# Edits to a minibinder against a Methylobacterium solute-binding protein

The target was a family 3 extracellular solute-binding protein from an unclassified Methylobacterium, or possibly one domain of it.

Target sequence: MPVDATRRQVIDFGPGYYDLESTYLVSAGAGITNVAQVDRPGLRVLAIDGTTTLRASARTLTHTQPVAVPSVAEAVARMRAGQADAFALSRDTLRPVVPQVPGSRIVAGGFQQTQVAVAIPKGRPAALARVTAWLDGAKRTGVVRRIFDARGFRDDAVAR

Starting binder sequence: MDIFEIAKKNGGVIPLDENIYVAKLNKDIDDFDFVLDAKRFLEFLKDILSEDKELFKKVRKIDH

Backbone model:
């Protein structure tokens, strides 16, 4: 499948089932609990080079700016060394990072989001309708929430 | 070919099987975060759809 602009020539999108949200992991003692509080003069913010997460963080911060790092491992090293205060990435990717940076937390709210959705190849309208009906029903009846909870993602929003 | 390479080649579209795929809705958000968690998204979708024991069988046959 070639360019992004042509995805709809080869697939049809069904419903989203997962909310992909960019947010911050913050160090202990910063007194930061939500995404807006990261925008503070002198707060040293990291983000991964070459990502829309870096660009969205830079666009939404007005009193500080993110510094690019090449990898999650480099961000963790700087956070552990006390050389940075916050690290921007998706909530799901940050979750396993929390134990690697003692005393850190992931803040409430986010600064960028999209949904992850089911998709069906073009030419399959009855298949699309069947999967759509099932997934919409599963979201409505709590099946999706139950499966997220069973996998340890109790705080994640079920995509609408 | 690994999931990362598949996602890059297909504009963030990754197969669960030949009939059902996973994709992020906003193509303008790059694939980095999506690709890092791609296995998780595939496994979640598989778990959700498997709650209907006949769904994969029906999807394979339907529109044929």
């Amino acid at each position: 499948m070639p360019v992004d602009a042509t995805r709809r020539q080869v697939i049809d999108f069904g419903p989203g089932y997962y909310d992909l949200e960019s947010t911050y992991l913050v160090s202990a003692g910063a007194g930061i609990t939500n995404v807006a509080q990261v925008d503070r003069p002198g707060l040293r913010v990291l983000a991964i080079d070459g990502t829309t997460t870096l660009r969205a963080s830079a666009r939404t911060l007005t009193h500080t700016q993110p510094v690019a790092v090449p990898s999650v491992a480099e961000a963790v090293a700087r956070m552990r060394a006390g050389q940075a205060d916050a690290f921007a990435l998706s909530r799901d990717t940050l979750r396993p990072v929390v134990p690697q940076v003692p005393g850190s937390r992931i803040v409430a709210g986010g600064f960028q989001q999209t949904q992850v959705a089911v998709a069906i190849p073009k030419g399959r309208p009855a298949a699309l309708a069947r999967v759509t009906a099932w997934l919409d029903g599963a979201k409505r009846t709590g099946v999706v929430r139950r499966i997220f909870d069973a996998r340890g993602f109790r705080d994640d929003a079920v995509a609408r | 070919m690994d999931i990362f390479e598949i996602a890059k080649k297909n504009g963030g579209v990754i197969p669960l099987d030949e009939n059902i795929y996973v994709a992020k809705l906003n193509k303008d958000i790059d694939d980095f975060d999506f690709v890092l968690d791609a296995k998780r998204f595939l496994e979640f979708l598989k778990d959700i759809l498997s709650e209907d024991k006949e769904l994969f069988k029906k999807v394979r046959k339907i529109d044929h």

All structures, and all judgments of whether an edit strengthened, weakened or preserved binding, came from computation rather than measurement.

(1) The starting binder served as the initial template, the leading design against which a candidate was compared. K58E replaced a lysine in its third helix that lay near the target's similarly charged Arg130. Introducing the edit was predicted to raise binding, and the candidate became the template. Glu58 formed a salt bridge with Arg130, and binder Leu55 gained contact with target Val131. Turning repulsion into attraction probably explained the gain.

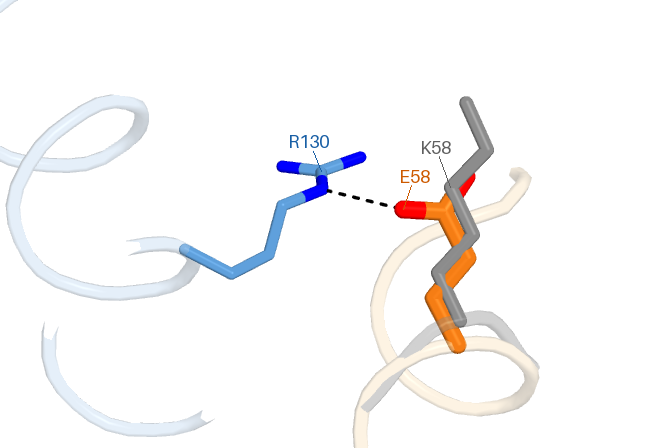
K58E is shown beside target Arg130, with the old side chain gray, the new one orange and target residues blue. These views use one predicted model apiece and draw its polar contacts as dashes; some don't hold up in repeat predictions, and the text doesn't count them.

(2) F44L altered a residue of the binder's second helix that rested against target Tyr18, Phe148, Arg151 and Phe153. Carrying it, the binder was essentially unchanged in predicted binding, and the template was kept. Leucine reached the same partners, suggesting that this largely aromatic patch did not require a ring in return.

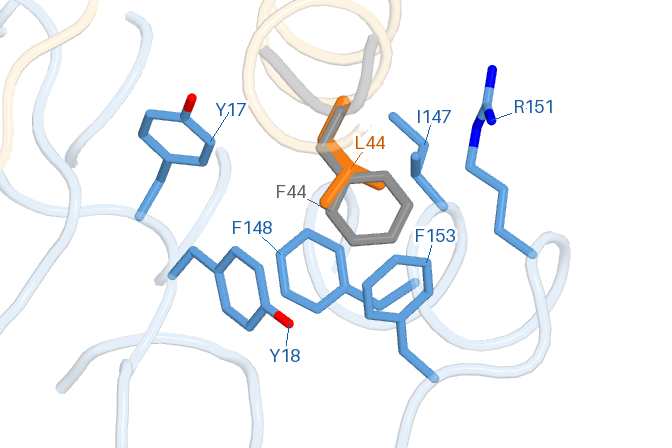
F44L is shown with target Tyr18, Phe148, Arg151 and Phe153.

(3) I48T changed a second-helix isoleucine that contacted target Tyr17, Val144 and Ile147 and hydrogen-bonded through its backbone to Trp134. The edit greatly weakened predicted binding and was dropped. The candidate could not be placed reliably on the target. Threonine, being smaller and polar, probably filled this hydrophobic site poorly.

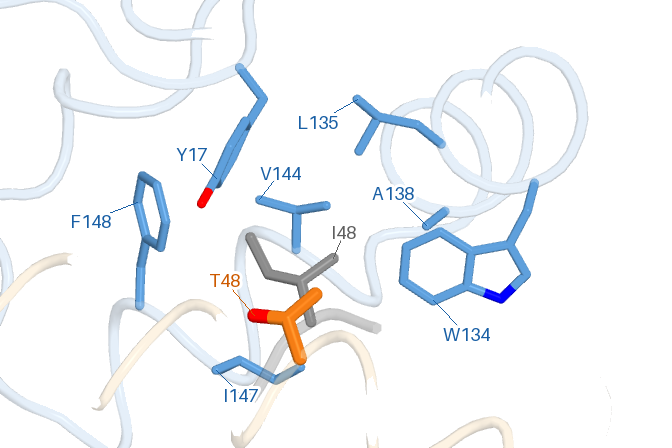
I48T is shown with target Tyr17, Trp134, Val144 and Ile147.

(4) K24M, F44V and I48Y were made together. Lys24, in the binder's second strand, touched target Leu20 and Thr114 and made a backbone hydrogen bond to Arg7, while Phe44 and Ile48 occupied the hydrophobic sites just described. The set appeared highly detrimental to predicted binding and was discarded. No dependable binding arrangement emerged. Valine may have underfilled its site and tyrosine crowded its own, but the effects could not be separated.

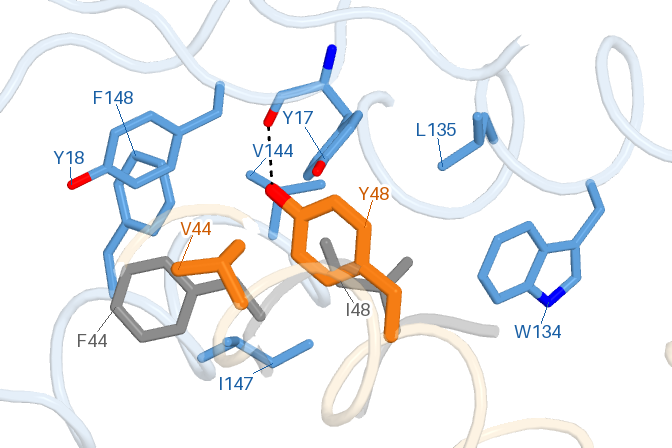
I48Y and F44V are shown with target Tyr17, Tyr18, Trp134, Val144, Ile147 and Phe148.

(5) This candidate combined Y21F, D47E and E58K. In the binder's second strand, Tyr21 paired its backbone with target Ala119 and touched Pro121. Binder Asp47, in the second helix, contacted Ile147 and formed a salt bridge with Arg151, while Glu58 paired with Arg130. Introducing the edits was predicted to lower binding sharply, so the template stood. Phe21 and Glu47 preserved their predecessors' contacts, but Lys58 again faced a like charge, and binder Asp33 lost a hydrogen bond to the backbone of target Ser90. The charge reversal plausibly contributed, although its share was unknown.

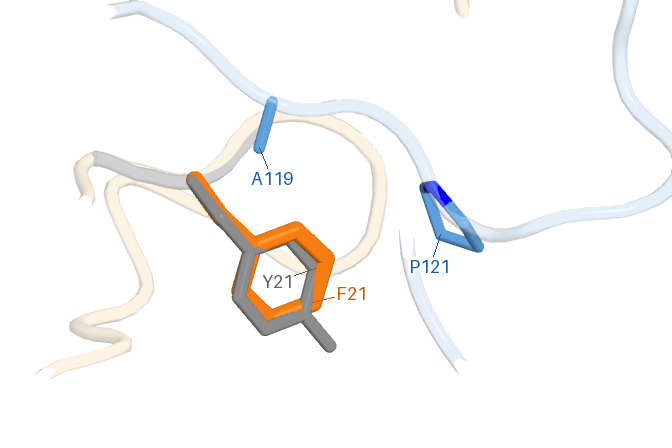
Y21F is shown with target Ala119 and Pro121.

(6) E43R reversed the charge of a second-helix glutamate that formed a salt bridge with target Arg151. With this edit, the binder was about level with the template in predicted binding and did not replace it. Arg43 now sat near a like charge, so the contacts did not explain the tolerance. The original bridge may have contributed little.

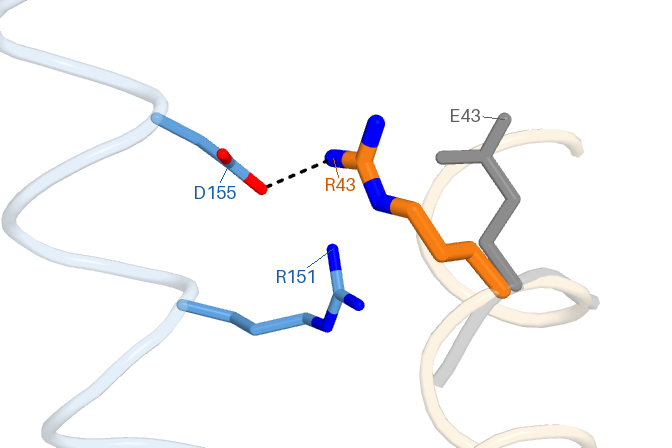
E43R is shown with target Arg151 and Asp155.

(7) N19P replaced an asparagine, in the loop before the binder's second strand, that hydrogen-bonded to target Arg124. The edit severely weakened predicted binding and was rejected. The binder's position on the target became uncertain. Proline lacks asparagine's polar side chain and restricts the backbone, so it may have both removed the bond and distorted the approach to the strand.

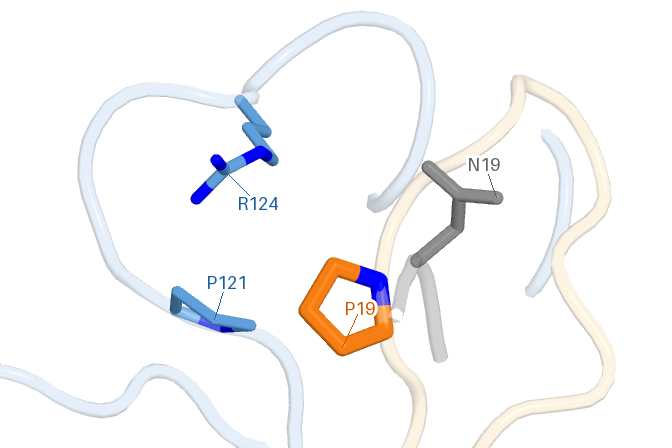
N19P is shown with target Pro121 and Arg124.

(8) L45Y altered a second-helix leucine that lay against target Tyr17 and Val118. It appeared strongly detrimental to predicted binding and was not retained. No trustworthy model of the complex resulted. A larger, rigid ring bearing a hydroxyl was probably hard to accommodate where leucine had fitted.

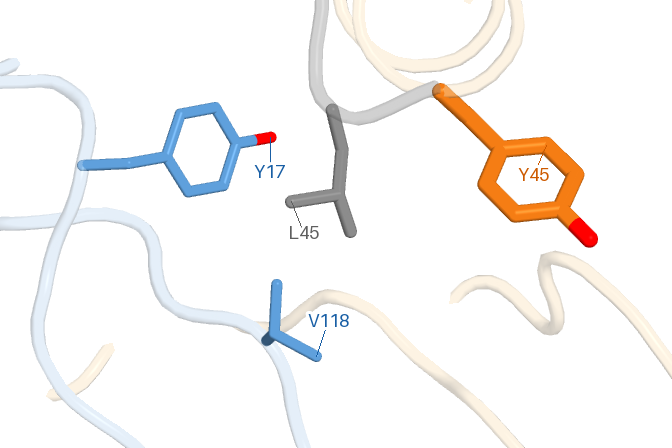
L45Y is shown with target Tyr17 and Val118.

(9) E18M, D37Q and E51D were tested together. Binder Glu18, in a loop, grazed target Pro121, and Asp37, in the second helix, lightly touched Leu20, Ser90 and Thr93. Binder Glu51, in the loop after that helix, contacted Trp134, Val143 and Ile147 and formed a salt bridge with Arg146. Introducing these edits was predicted to lower binding greatly, and none was kept. The binding geometry could not be established. The shorter Asp51 might have fallen short of its partners, but either other edit could have been responsible.

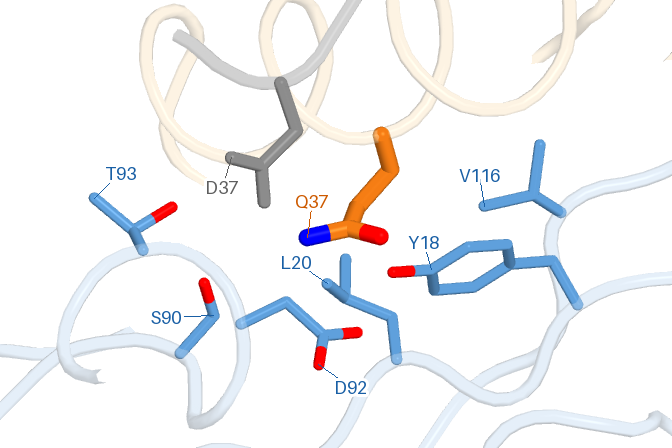
D37Q is shown, with the candidate laid onto the template's pose, near target Leu20, Ser90, Asp92 and Thr93.

(10) D33Y replaced a second-helix aspartate that touched target Leu89 and Ser90 and hydrogen-bonded to Thr53 and the Ser90 backbone. Carrying it, the binder was heavily impaired in predicted binding, and the template remained. No credible placement was found. A bulky ring probably could not reproduce the hydrogen bonds of a compact carboxylate here.

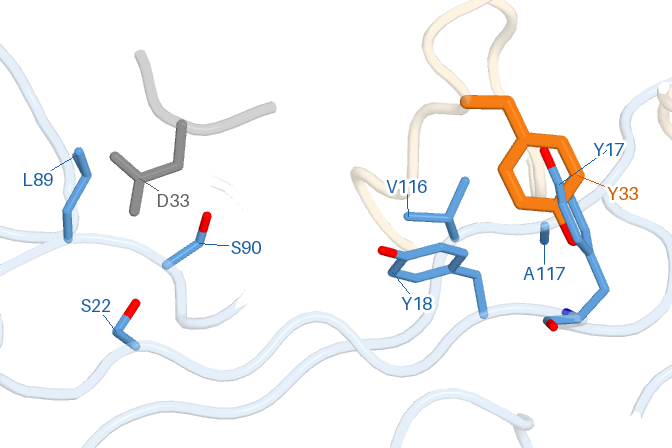
D33Y is shown, with the candidate laid onto the template's pose, near target Leu89, Ser90 and Val116.

(11) E58R changed the third-helix glutamate paired with target Arg130. The edit weakened predicted binding and was dropped. Arg58 touched Arg130 but opposed it with a like charge, and binder Leu55 lost contact with target Val131. Both lysine and arginine had now fared worse than glutamate, supporting a preference for negative charge.

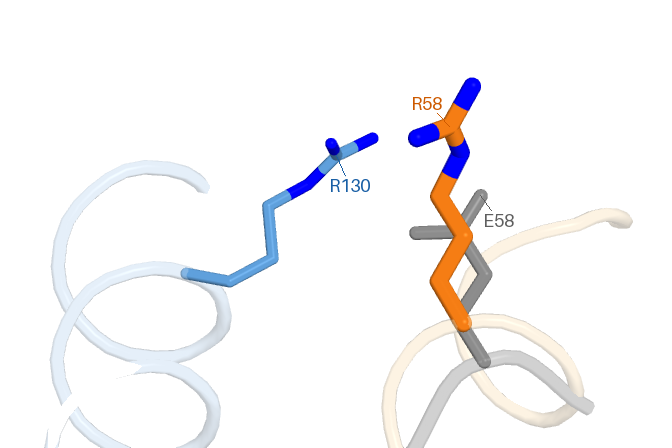
E58R is shown beside target Arg130.

(12) K24I altered the second-strand lysine that touched target Leu20 and Thr114 and bonded through its backbone to Arg7. It appeared largely inconsequential for predicted binding and was not adopted. Ile24 still touched Thr114, while its backbone bond moved to target Arg8. Binder Asn10 gained a hydrogen bond to Arg7, and binder Asp33 exchanged its Ser90 contacts for bonds to Thr52 and the Thr53 backbone. These gains and losses may have balanced.

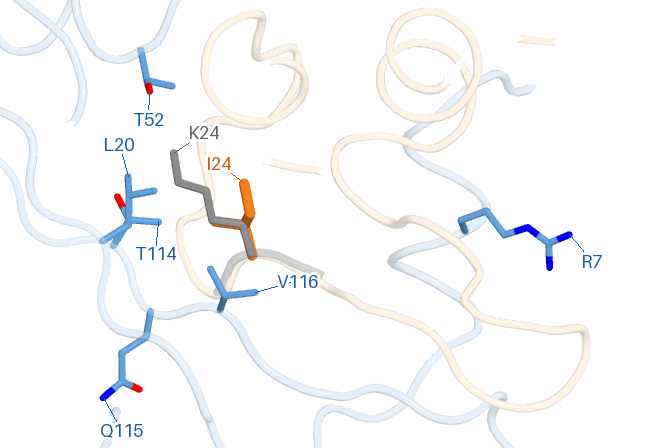
K24I is shown with target Arg7, Leu20 and Thr114.

(13) This candidate combined R40K, F44L and I62L. In the binder's second helix, Arg40 touched target Phe153 and Phe44 occupied the aromatic patch. Binder Ile62, in the terminal loop, contacted Ala126, Ala127 and Arg130 and made a backbone hydrogen bond to Arg124. Introducing the edits was predicted to raise binding, and all were carried into a new template. Both leucines preserved the earlier contacts. Lys40 kept Phe153 and added packing and a hydrogen bond with target Tyr18, plus a salt bridge with Asp156. These additions offered a plausible explanation, and F44L alone had been neutral, but neither R40K nor I62L was isolated.

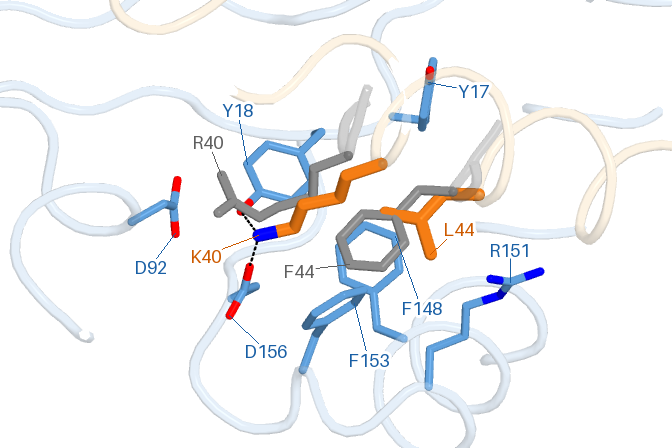
F44L and R40K are shown with target Tyr18, Phe148, Arg151, Phe153 and Asp156.

(14) L25M changed a leucine just beyond the binder's second strand that contacted target Phe13, Gln115 and Ala117 and paired its backbone with Gln115. Carrying it, the binder was much the same in predicted binding, so the template stayed. Methionine retained these interactions, although binder Tyr21 lost contact with target Ile11. Either flexible hydrophobic side chain seemed adequate.

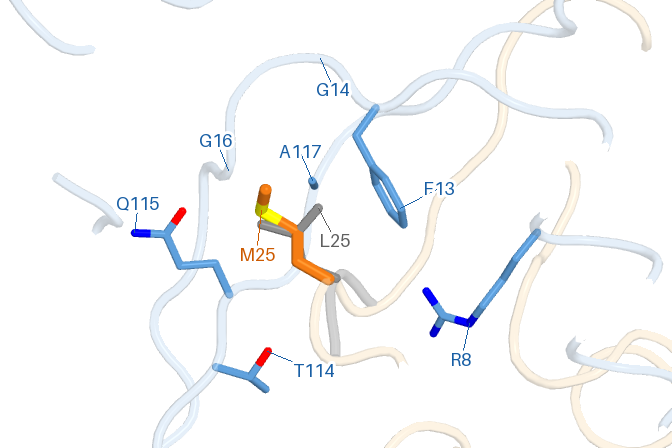
L25M is shown with target Phe13, Gln115 and Ala117.

(15) K40E, L42F and L55F were made together. Binder Lys40 engaged target Tyr18, Phe153 and Asp156, nearby Leu42 only brushed Tyr17, and Leu55, in the third helix, lay against Arg130, Val131 and Trp134. The combination greatly weakened predicted binding and was discarded. Glu40 kept only Phe153, Phe42 made no persistent target contact, and Phe55 retained leucine's partners. The binder shifted, gaining a salt bridge from its Asp31 to target Arg55 but losing contacts with target Thr114, Gln115 and Arg124. Negative charge near Asp156 and the added aromatic bulk were both possible causes.

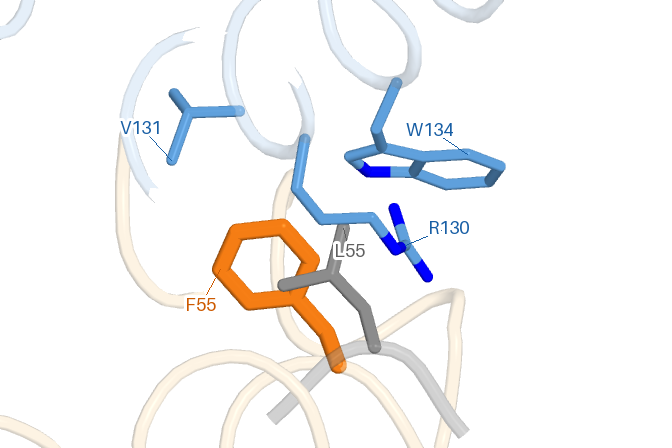
L55F is shown with target Arg130, Val131 and Trp134.

(16) This candidate carried Y21F, K27R and D47V. Binder Tyr21 touched target Ile11 and paired with Ala119, the loop residue Lys27 had no lasting target contact, and Asp47 engaged Ile147 and Arg151. Together the edits appeared inconsequential for predicted binding and were not kept. Phe21 preserved the backbone pairing and touched Pro121 instead of Ile11, while Arg27 remained unengaged. Val47 lay against both former partners without a salt bridge. Binder Leu44 lost contact with Arg151, and binder Asp28 gained contact with target Thr52 and a bridge to Arg55. Neither the Tyr21 hydroxyl nor the Asp47 charge seemed essential, though compensation was possible.

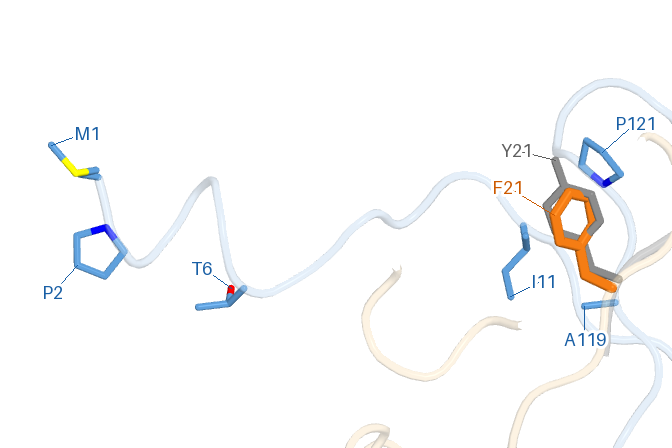
Y21F is shown with target Ile11, Ala119 and Pro121.

(17) D37N removed the charge from a second-helix aspartate that made only marginal contact with target Asp92 and Thr93. Introducing it was predicted to raise binding, and the candidate became the template. Asn37 settled against Asp92 and hydrogen-bonded to Thr93. Binder Asn26 gained a hydrogen bond to target Thr114 and binder Ile29 reached Leu20 and Glu21, while binder Tyr21 lost contact with Ile11. The amide probably relieved repulsion from Asp92 at little change in size. The longer glutamine had been tried only alongside other edits, leaving its own effect unknown.

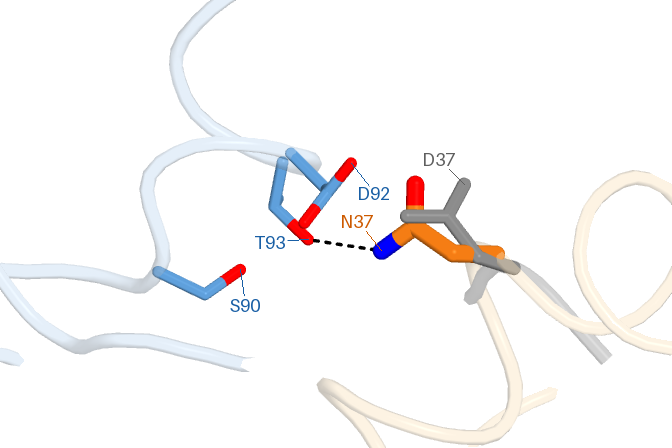
D37N is shown with target Ser90, Asp92 and Thr93.

(18) N26A shortened a binder loop residue that hydrogen-bonded to target Thr114 through both backbone and side chain. With this edit, predicted binding was about equal to that of the template, which was kept. Ala26 retained the backbone bond, suggesting that the side-chain bond added little.

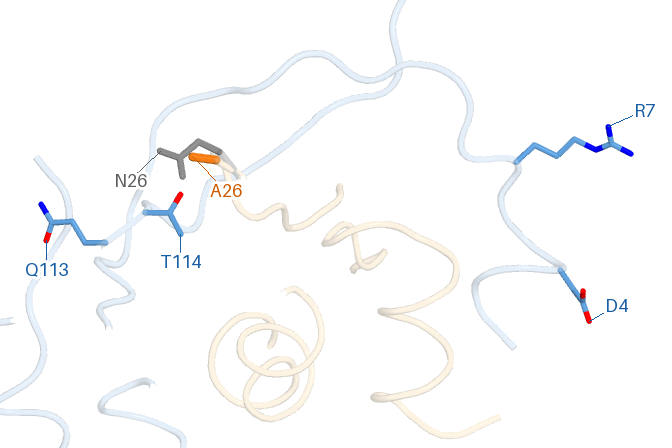
N26A is shown with target Arg7, Gln113 and Thr114.

(19) K24R replaced the second-strand lysine that touched target Thr114 and lay near the positive Arg7, to which its backbone bonded. The edit weakened predicted binding and was rejected. Arg24 kept the backbone bond but lost Thr114. Binder Ile29 lost contact with target Glu21, Gln112 and Gln113, while binder Phe32 gained Val72. Since isoleucine had kept Thr114 and been tolerated, the larger guanidinium group may have disturbed packing here and in the following loop.

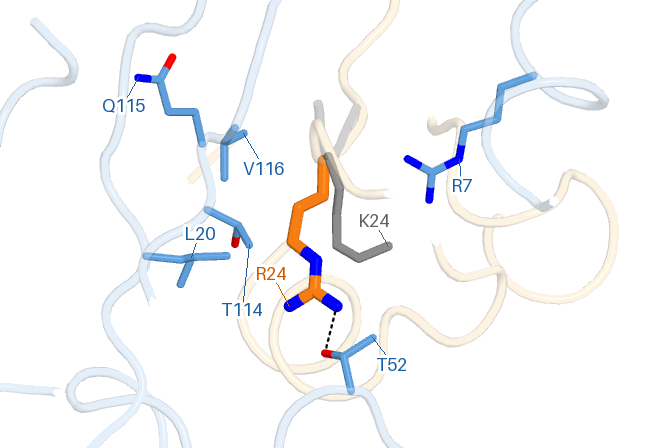
K24R is shown with target Arg7, Leu20 and Thr114.

Candidate 17, carrying D37N, R40K, F44L, K58E and I62L, was the best design overall. Its predicted binding was far better than that of the starting binder, and its interface was modelled with confidence.

Final binder sequence: MDIFEIAKKNGGVIPLDENIYVAKLNKDIDDFDFVLNAKKFLELLKDILSEDKELFKEVRKLDH

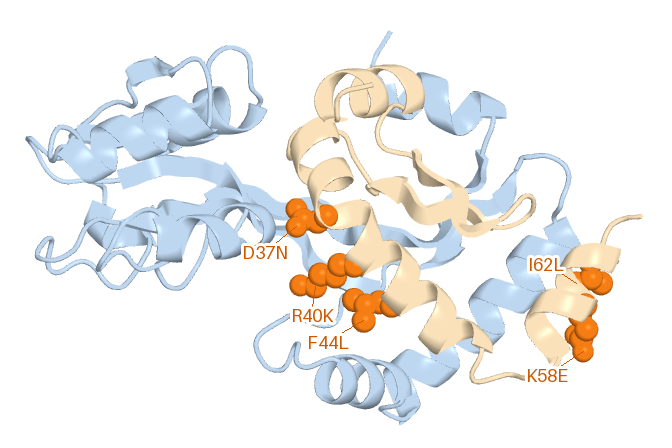
The final complex is shown with the target pale blue, the binder pale orange and the side chains that differ from the start as orange spheres.

For this target, the predictions favored a binder that paired the backbones of Tyr21, Ala23 and Leu25 with target Ala119, Ala117 and Gln115, and laid a hydrophobic helix face over the region around target Tyr17 and Tyr18. That face comprised binder Phe34, Phe41, Leu44, Leu45 and Ile48, with Leu55 extending the cover to target Trp134. Leucine or phenylalanine served at position 44, and leucine or methionine at 25. Tyrosine at 45 and threonine at 48 were strongly disfavored.

Around this core, the predictions favored matching the target's local charge: glutamate at binder position 58 opposite Arg130, neutral asparagine at 37 beside Asp92 and, less certainly, lysine at 40 near Asp156. They also favored keeping the small hydrogen-bonding side chains of binder Asn19 and Asp33, and avoiding proline at 19, tyrosine at 33, arginine at 24 and positive charge at 58. The side-chain bond of binder Asn26 and the salt bridges of binder Glu43 and Asp47 with target Arg151 appeared more dispensable.